Designing a minibinder against RimP

How does a small protein grip a surface made of an exposed strand edge, a serine-rich helix and a few leucines scattered among acidic side chains? Every polar group it buries gives up water and needs a partner in return. That is the problem posed by this site on ribosome maturation factor RimP from Erysipelothrix sp.

The target sequence: MNSVEKIRELLVPIAEAHEIVINDLLWRNEGSHRILEIPIMFHDKSMDLETSSKMSGLFLEALEGSLGSDLPYDLDVCSPGAERKLNSHAEIEDEIGSHVYVKFKNPFDGRHEIYGTLSSVDEDHIKIEYLEKTRKVNLDVATDNIGLIRLAIKF

Our starting binder, 69 residues long: MRRRVYIDPELRVIRSKSSTRVRLKATLRDEDGKILFAITYTADGPSDKEVREMARRLKEEFKEFLRRR

The two are predicted to dock like this:
Amino acid sequence: MNSVEKIRELLVPIAEAHEIVINDLLWRNEGSHRILEIPIMFHDKSMDLETSSKMSGLFLEALEGSLGSDLPYDLDVCSPGAERKLNSHAEIEDEIGSHVYVKFKNPFDGRHEIYGTLSSVDEDHIKIEYLEKTRKVNLDVATDNIGLIRLAIKF
Amino acid sequence: MRRRVYIDPELRVIRSKSSTRVRLKATLRDEDGKILFAITYTADGPSDKEVREMARRLKEEFKEFLRRR
Repeated sequence: MNSVEKIRELLVPIAEAHEIVINDLLWRNEGSHRILEIPIMFHDKSMDLETSSKMSGLFLEALEGSLGSDLPYDLDVCSPGAERKLNSHAEIEDEIGSHVYVKFKNPFDGRHEIYGTLSSVDEDHIKIEYLEKTRKVNLDVATDNIGLIRLAIKF
Repeated sequence: MRRRVYIDPELRVIRSKSSTRVRLKATLRDEDGKILFAITYTADGPSDKEVREMARRLKEEFKEFLRRR
């Protein structure tokens, strides 16, 4: 199975015990060093150094205990970025009014993706408001067709 | 037209087998997302006091950049 899935199984219970949300697990390289990037946050979306440092130690202990003490990568426990992924219905609901990027699982409305304002969230659909020239338009997207939804920067 | 800038703050704790590094980064972007200014501070095993000072210096550098504009 995918090593990310095994890593998630090991780390999520630890994060939950400390009231921490793991936003993502991403592989990254810095030069020749492979890094496992683990953006984390409190439920209110904030993060601080003490917690990040504590969780990095707990995560390393867990991974070394299960996968061996010579892990071929470093851990990067970090705050989420301004364009963090939204991974659940509740997280999406929390961001009504925010500018988002949505990538569809299957092309929809002649598109593979869209940027817009998340204007509403229902159990089965979200609405993305965007400008077509000067007119505000809404696109009604089925939640089961969302491949990726994340925050996006807009000025 | 009001010009807006946007700060993208970042805190990282990078832990290897033998070390722990803390990285504080801030990126200032314009309305189109173009990077106008970026600053990164890195410390190995810093105290809380050292991290707060790093954050304070980053904030002061940011204010100085804006003042020059």

All the structures and binding outcomes here are computed predictions, not measurements.

In the starting model, the binder's first strand pairs with the target's edge, with backbone hydrogen bonds joining binder Leu11, Val13 and Arg15 to target Ser79, Val77 and Leu75. Each candidate alters the best binder so far, the baseline, and is compared with it.

1. Valine in place of Arg12, on the first strand, is predicted to be strongly deleterious. Arginine forms salt bridges with target Glu37 and Asp76 and rests against Cys78; with valine, the binder cannot be placed reliably. This acidic patch probably wants a polar partner.

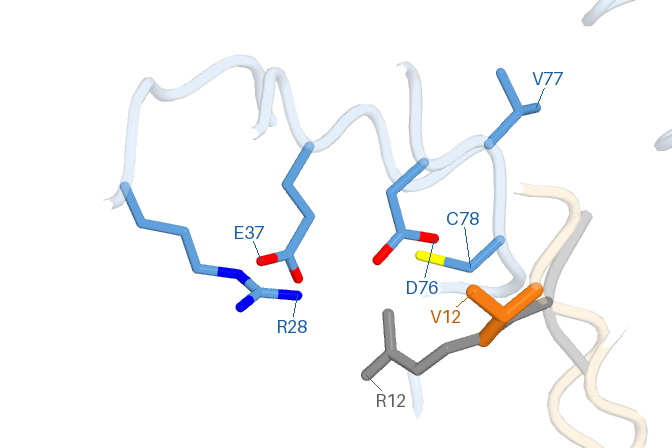
Valine (orange, new) in place of Arg12 (gray, old), with target residues including Glu37, Asp76 and Cys78 in blue. Dashes in these pictures mark polar contacts in a single prediction; the text goes by what most predictions agree on, which may be fewer bonds.

2. With proline in place of Glu10, on the same strand, the candidate comes out behind in the prediction. Glutamate only grazes target Ser79, yet without it no convincing complex emerges. So faint a contact does not explain the loss.

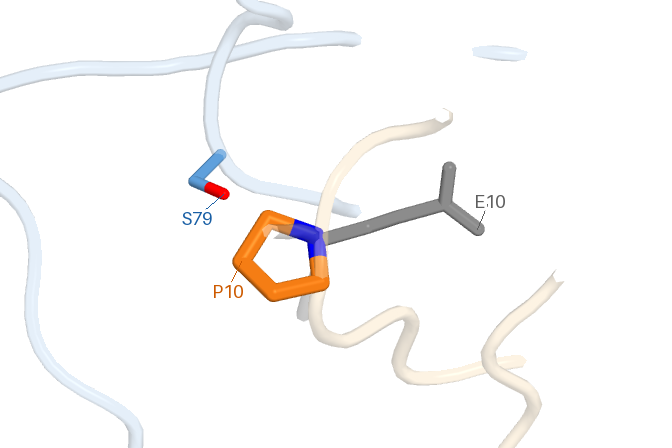
Proline in place of Glu10, beside target Ser79.

3. Arginine in place of Glu31, in a loop, is predicted to be beneficial. Glutamate has no lasting partner, whereas arginine brushes target Ile153 and Lys154. Removing a negative charge near the target's C-terminus may help, though the contact is tenuous. Arg31 joins the baseline.

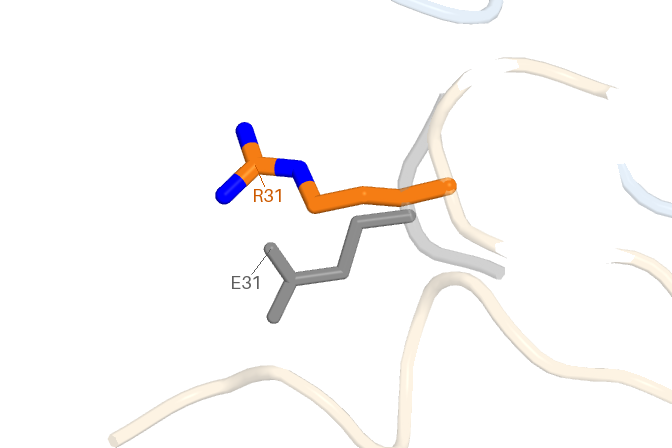
Arginine in place of Glu31, with the old binder overlaid on the new pose.

4. A candidate with tyrosine in place of Val13 is expected to be a weaker binder. This strand position keeps its backbone bond to target Val77 and still touches Ser52 and Ser53, but no longer Ser56. Binder Pro9 and Arg15 lose hydrogen bonds, although binder Val51 gains contact with target Leu49. The ring seems too bulky to sit comfortably against the target helix.

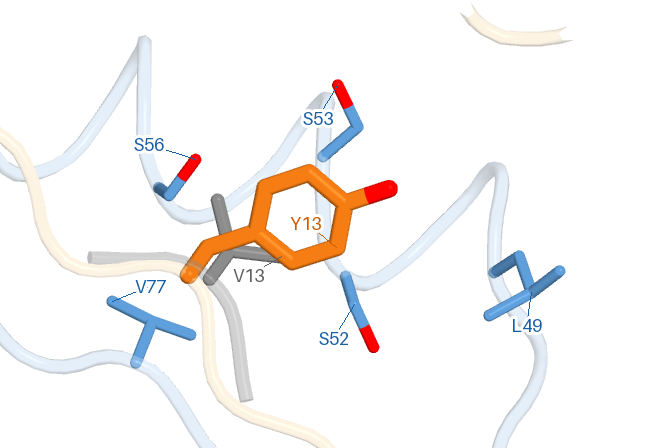
Tyrosine in place of Val13, with target Ser52, Ser53, Ser56 and Val77.

5. Phenylalanine in place of Asp32, together with arginine in place of Lys59, comes out behind in the prediction. Loop position 32 skims target Phe155 either way. On the binder's helix, lysine's salt bridge to target Glu50 disappears, and arginine finds no replacement. That could be the cost, but we cannot separate the substitutions.

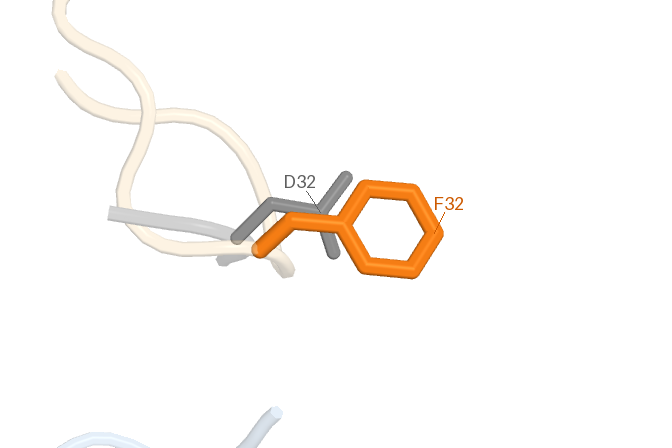
Phenylalanine in place of Asp32, with the old binder overlaid on the new pose.

6. Phenylalanine in place of Leu11 and glutamate in place of Arg15 are together predicted to be severely deleterious. On the pairing strand, leucine lies against target Asp48, Leu49 and Ser79, while arginine hydrogen-bonds to target Ser53 and Ser56. Afterwards, no dependable binding arrangement remains. Crowding by the ring, added negative charge, or both could be responsible.

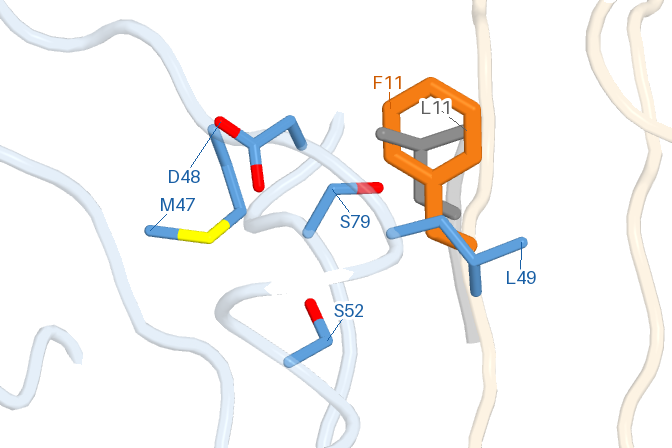
Phenylalanine in place of Leu11, with target Asp48, Leu49 and Ser79.

7. With histidine in place of Arg31 and tryptophan in place of Ala55, we expect a weaker binder. The loop contact stays marginal. On the helix, alanine fits against target Leu49 and Glu50, whereas tryptophan holds on to neither, and binder Ser16 and Lys17 lose hydrogen bonds. The large ring may shift the binder, though neither substitution is tested alone.

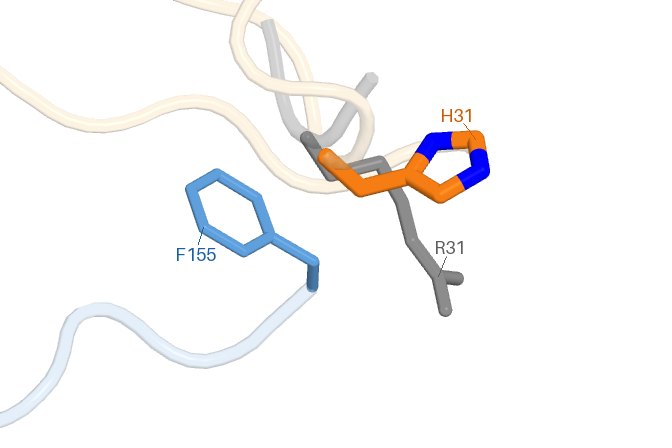
Histidine in place of Arg31, near target Phe155, with the old binder overlaid on the new pose.

8. Leucine in place of Glu10 comes out far behind in the prediction. As with proline, a light touch on target Ser79 gives way to an uncertain placement. The contacts offer no explanation; perhaps this strand position needs a polar side chain.

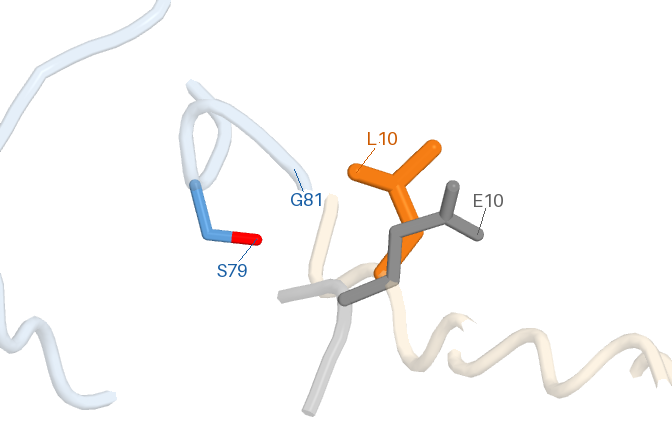
Leucine in place of Glu10, with target Ser79 and Gly81.

9. Glycine in place of Arg52, on the helix, is predicted to be neutral. Both residues scarcely reach target Glu50, so the long side chain apparently contributes little. The baseline keeps arginine.

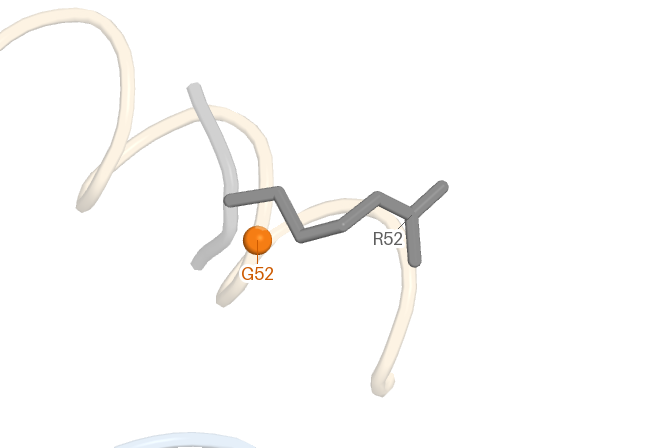
Glycine in place of Arg52, with no target residue near enough to show.

10. Glutamate in place of Lys59 is expected to make a stronger binder. This helix position gives up its salt bridge to target Glu50, settles against Asp48 and Leu49, and hydrogen-bonds to the Leu49 backbone. A carboxylate can accept a bond from a backbone amide, as lysine and arginine cannot, which plausibly outweighs repulsion from target Asp48. We carry Glu59 forward.

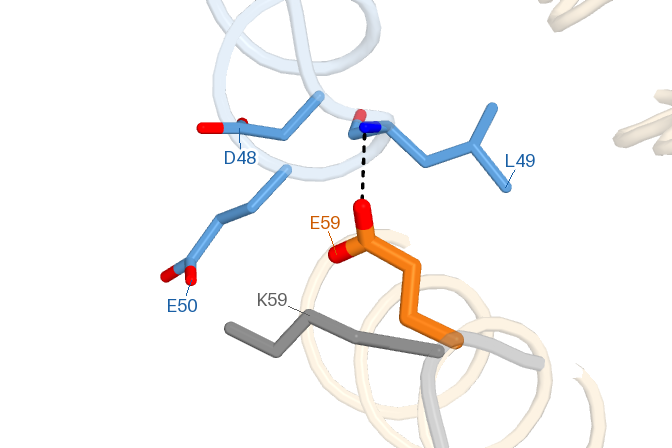
Glutamate in place of Lys59, with target Asp48, Leu49 and Glu50.

11. Leucine in place of Pro9, combined with glutamate in place of Arg56, is expected to give a much weaker binder. Loop position 9 loses its backbone hydrogen bond to target Ser79, and helix position 56 its salt bridge to target Glu50. Binder Arg52 takes over that bridge, but bonds to target Tyr73 and Asp74 also vanish. Either substitution might unsettle the strand pairing.

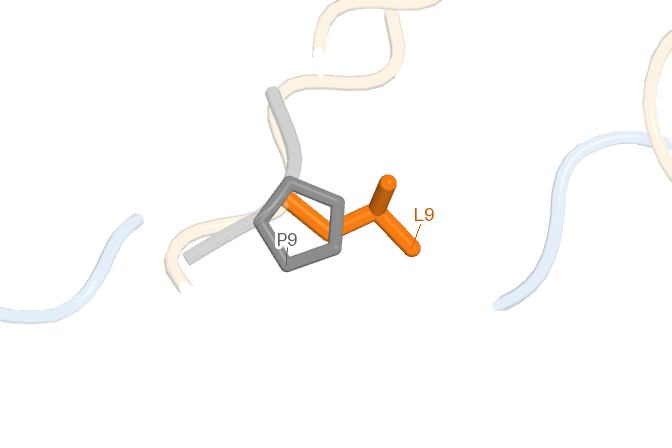
Leucine in place of Pro9, with no target residue near enough to show.

12. Glutamate in place of Ser16, with proline in place of Lys17, comes out ahead in the prediction. At the strand's end, position 16 trades a hydrogen bond with target Asp74 for packing against it, despite their like charges. In the following loop, lysine's contacts with target Glu64, Gly68 and Tyr73 give way to proline touching target Leu60. Nonpolar contact and a stiffer loop may repay the lost bonds. Both substitutions enter the baseline.

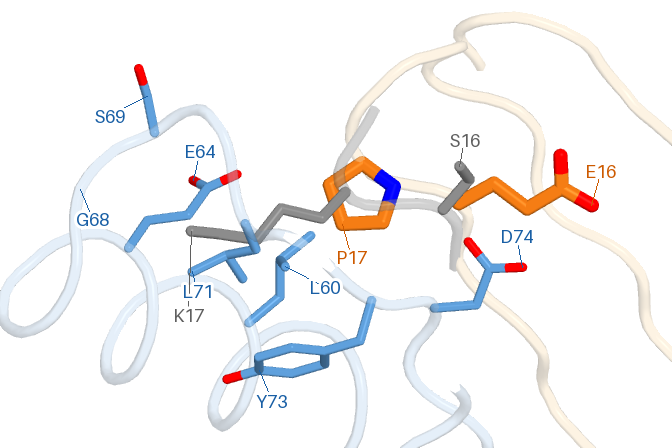
Glutamate in place of Ser16 and proline in place of Lys17, with target Leu60, Glu64, Tyr73 and Asp74.

13. Histidine in place of Arg15 comes out about level in the prediction. It loses the bond to the target's Ser53 backbone but preserves the Ser56 hydrogen bond, Leu60 packing and Leu75 pairing. Those shared contacts appear sufficient. Arg15 stays.

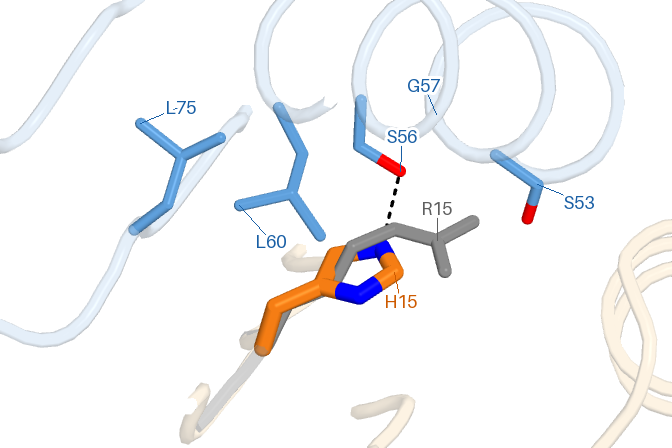
Histidine in place of Arg15, with target Ser53, Ser56, Leu60 and Leu75.

14. Asparagine in place of Val13, alongside glutamate in place of Arg31, is predicted to be highly deleterious. Asparagine keeps valine's contacts and adds hydrogen bonds to target Ser53 and Ser56, which may not repay the cost of burying an amide. Glutamate undoes an earlier gain and loses the bond that Arg31 now makes to the target's Lys154 backbone. Both could contribute.

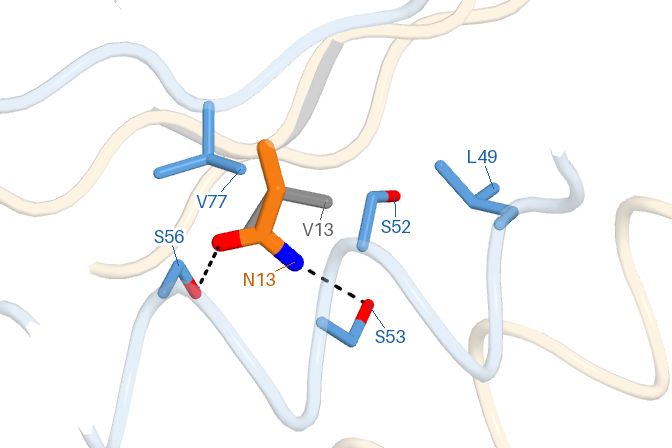
Asparagine in place of Val13, with target Ser52, Ser53, Ser56 and Val77.

15. Serine in place of Glu16 and arginine in place of Glu60 are jointly predicted to be neutral. Serine restores the hydrogen bond to target Asp74, while helix position 60 stays out of the interface. This hints that Pro17 matters more than Glu16 in candidate 12. The baseline is unchanged.

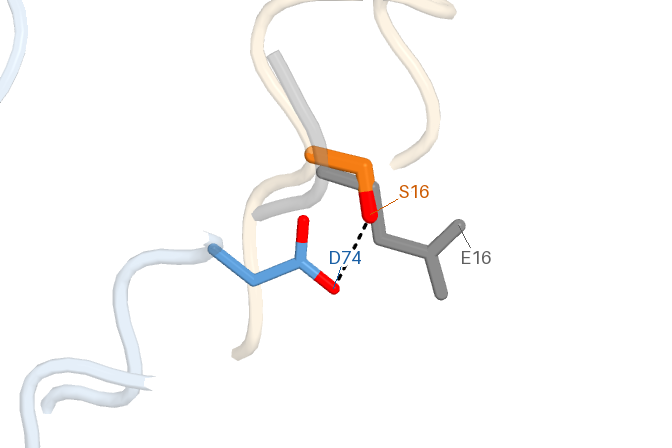
Serine in place of Glu16, beside target Asp74.

16. With histidine in place of Arg12 and valine in place of Ile39, the candidate is expected to be a stronger binder. Arginine's salt bridges go, but so does its like-charge approach to target Arg28. Histidine hydrogen-bonds to target Asp76 and nestles against Asp76 and Cys78. Position 39, on the third strand, has no persistent target contact but could act through the fold, so credit belongs to the pair. Both are kept.

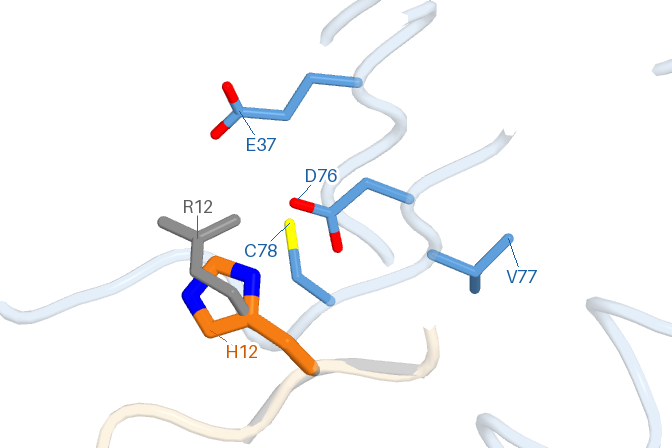
Histidine in place of Arg12, with target Glu37, Asp76 and Cys78.

Candidate 16 is the best design overall, far ahead of the start in the prediction and with a confidently modelled interface. It carries His12, Glu16, Pro17, Arg31, Val39 and Glu59.

Its sequence: MRRRVYIDPELHVIREPSSTRVRLKATLRDRDGKILFAVTYTADGPSDKEVREMARRLEEEFKEFLRRR

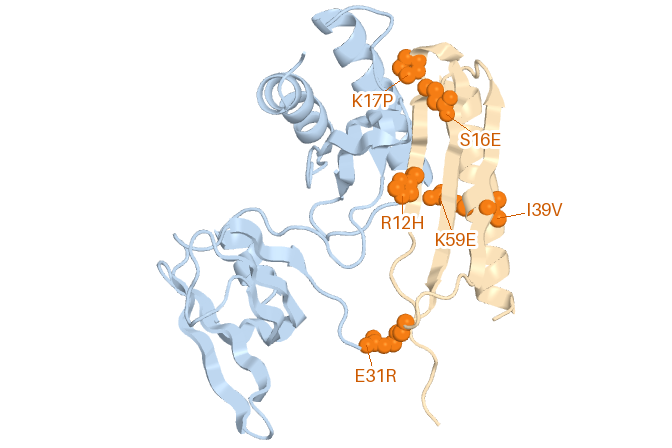
The final complex, with the target pale blue, the binder pale orange and side chains that differ from the start as orange spheres.

So what does this target want? The predictions favor a binder strand paired with the target's edge through positions 11, 13 and 15. They favor leucine at 11, a polar partner for target Asp76 at 12, compact nonpolar valine at 13, and arginine or histidine at 15 to reach target Ser56 and Leu60. Just beyond, binder Pro17 supplies nonpolar contact, with target Leu71 in the final model.

On the binder's helix, the favored arrangement gathers Ala55, Leu58 and Glu59 around target Leu49, with the glutamate bonding to its backbone. Binder Arg31 secures the target's tail.

The predictions argue against valine at binder position 12, tyrosine at 13, and proline or leucine at 10. Paired substitutions also cast doubt on bulky rings at 11 and 55, an amide at 13, and acids at 15 and 56. Charge alone is a poor guide here, since close fit and well-placed hydrogen bonds appear to matter more than keeping every salt bridge.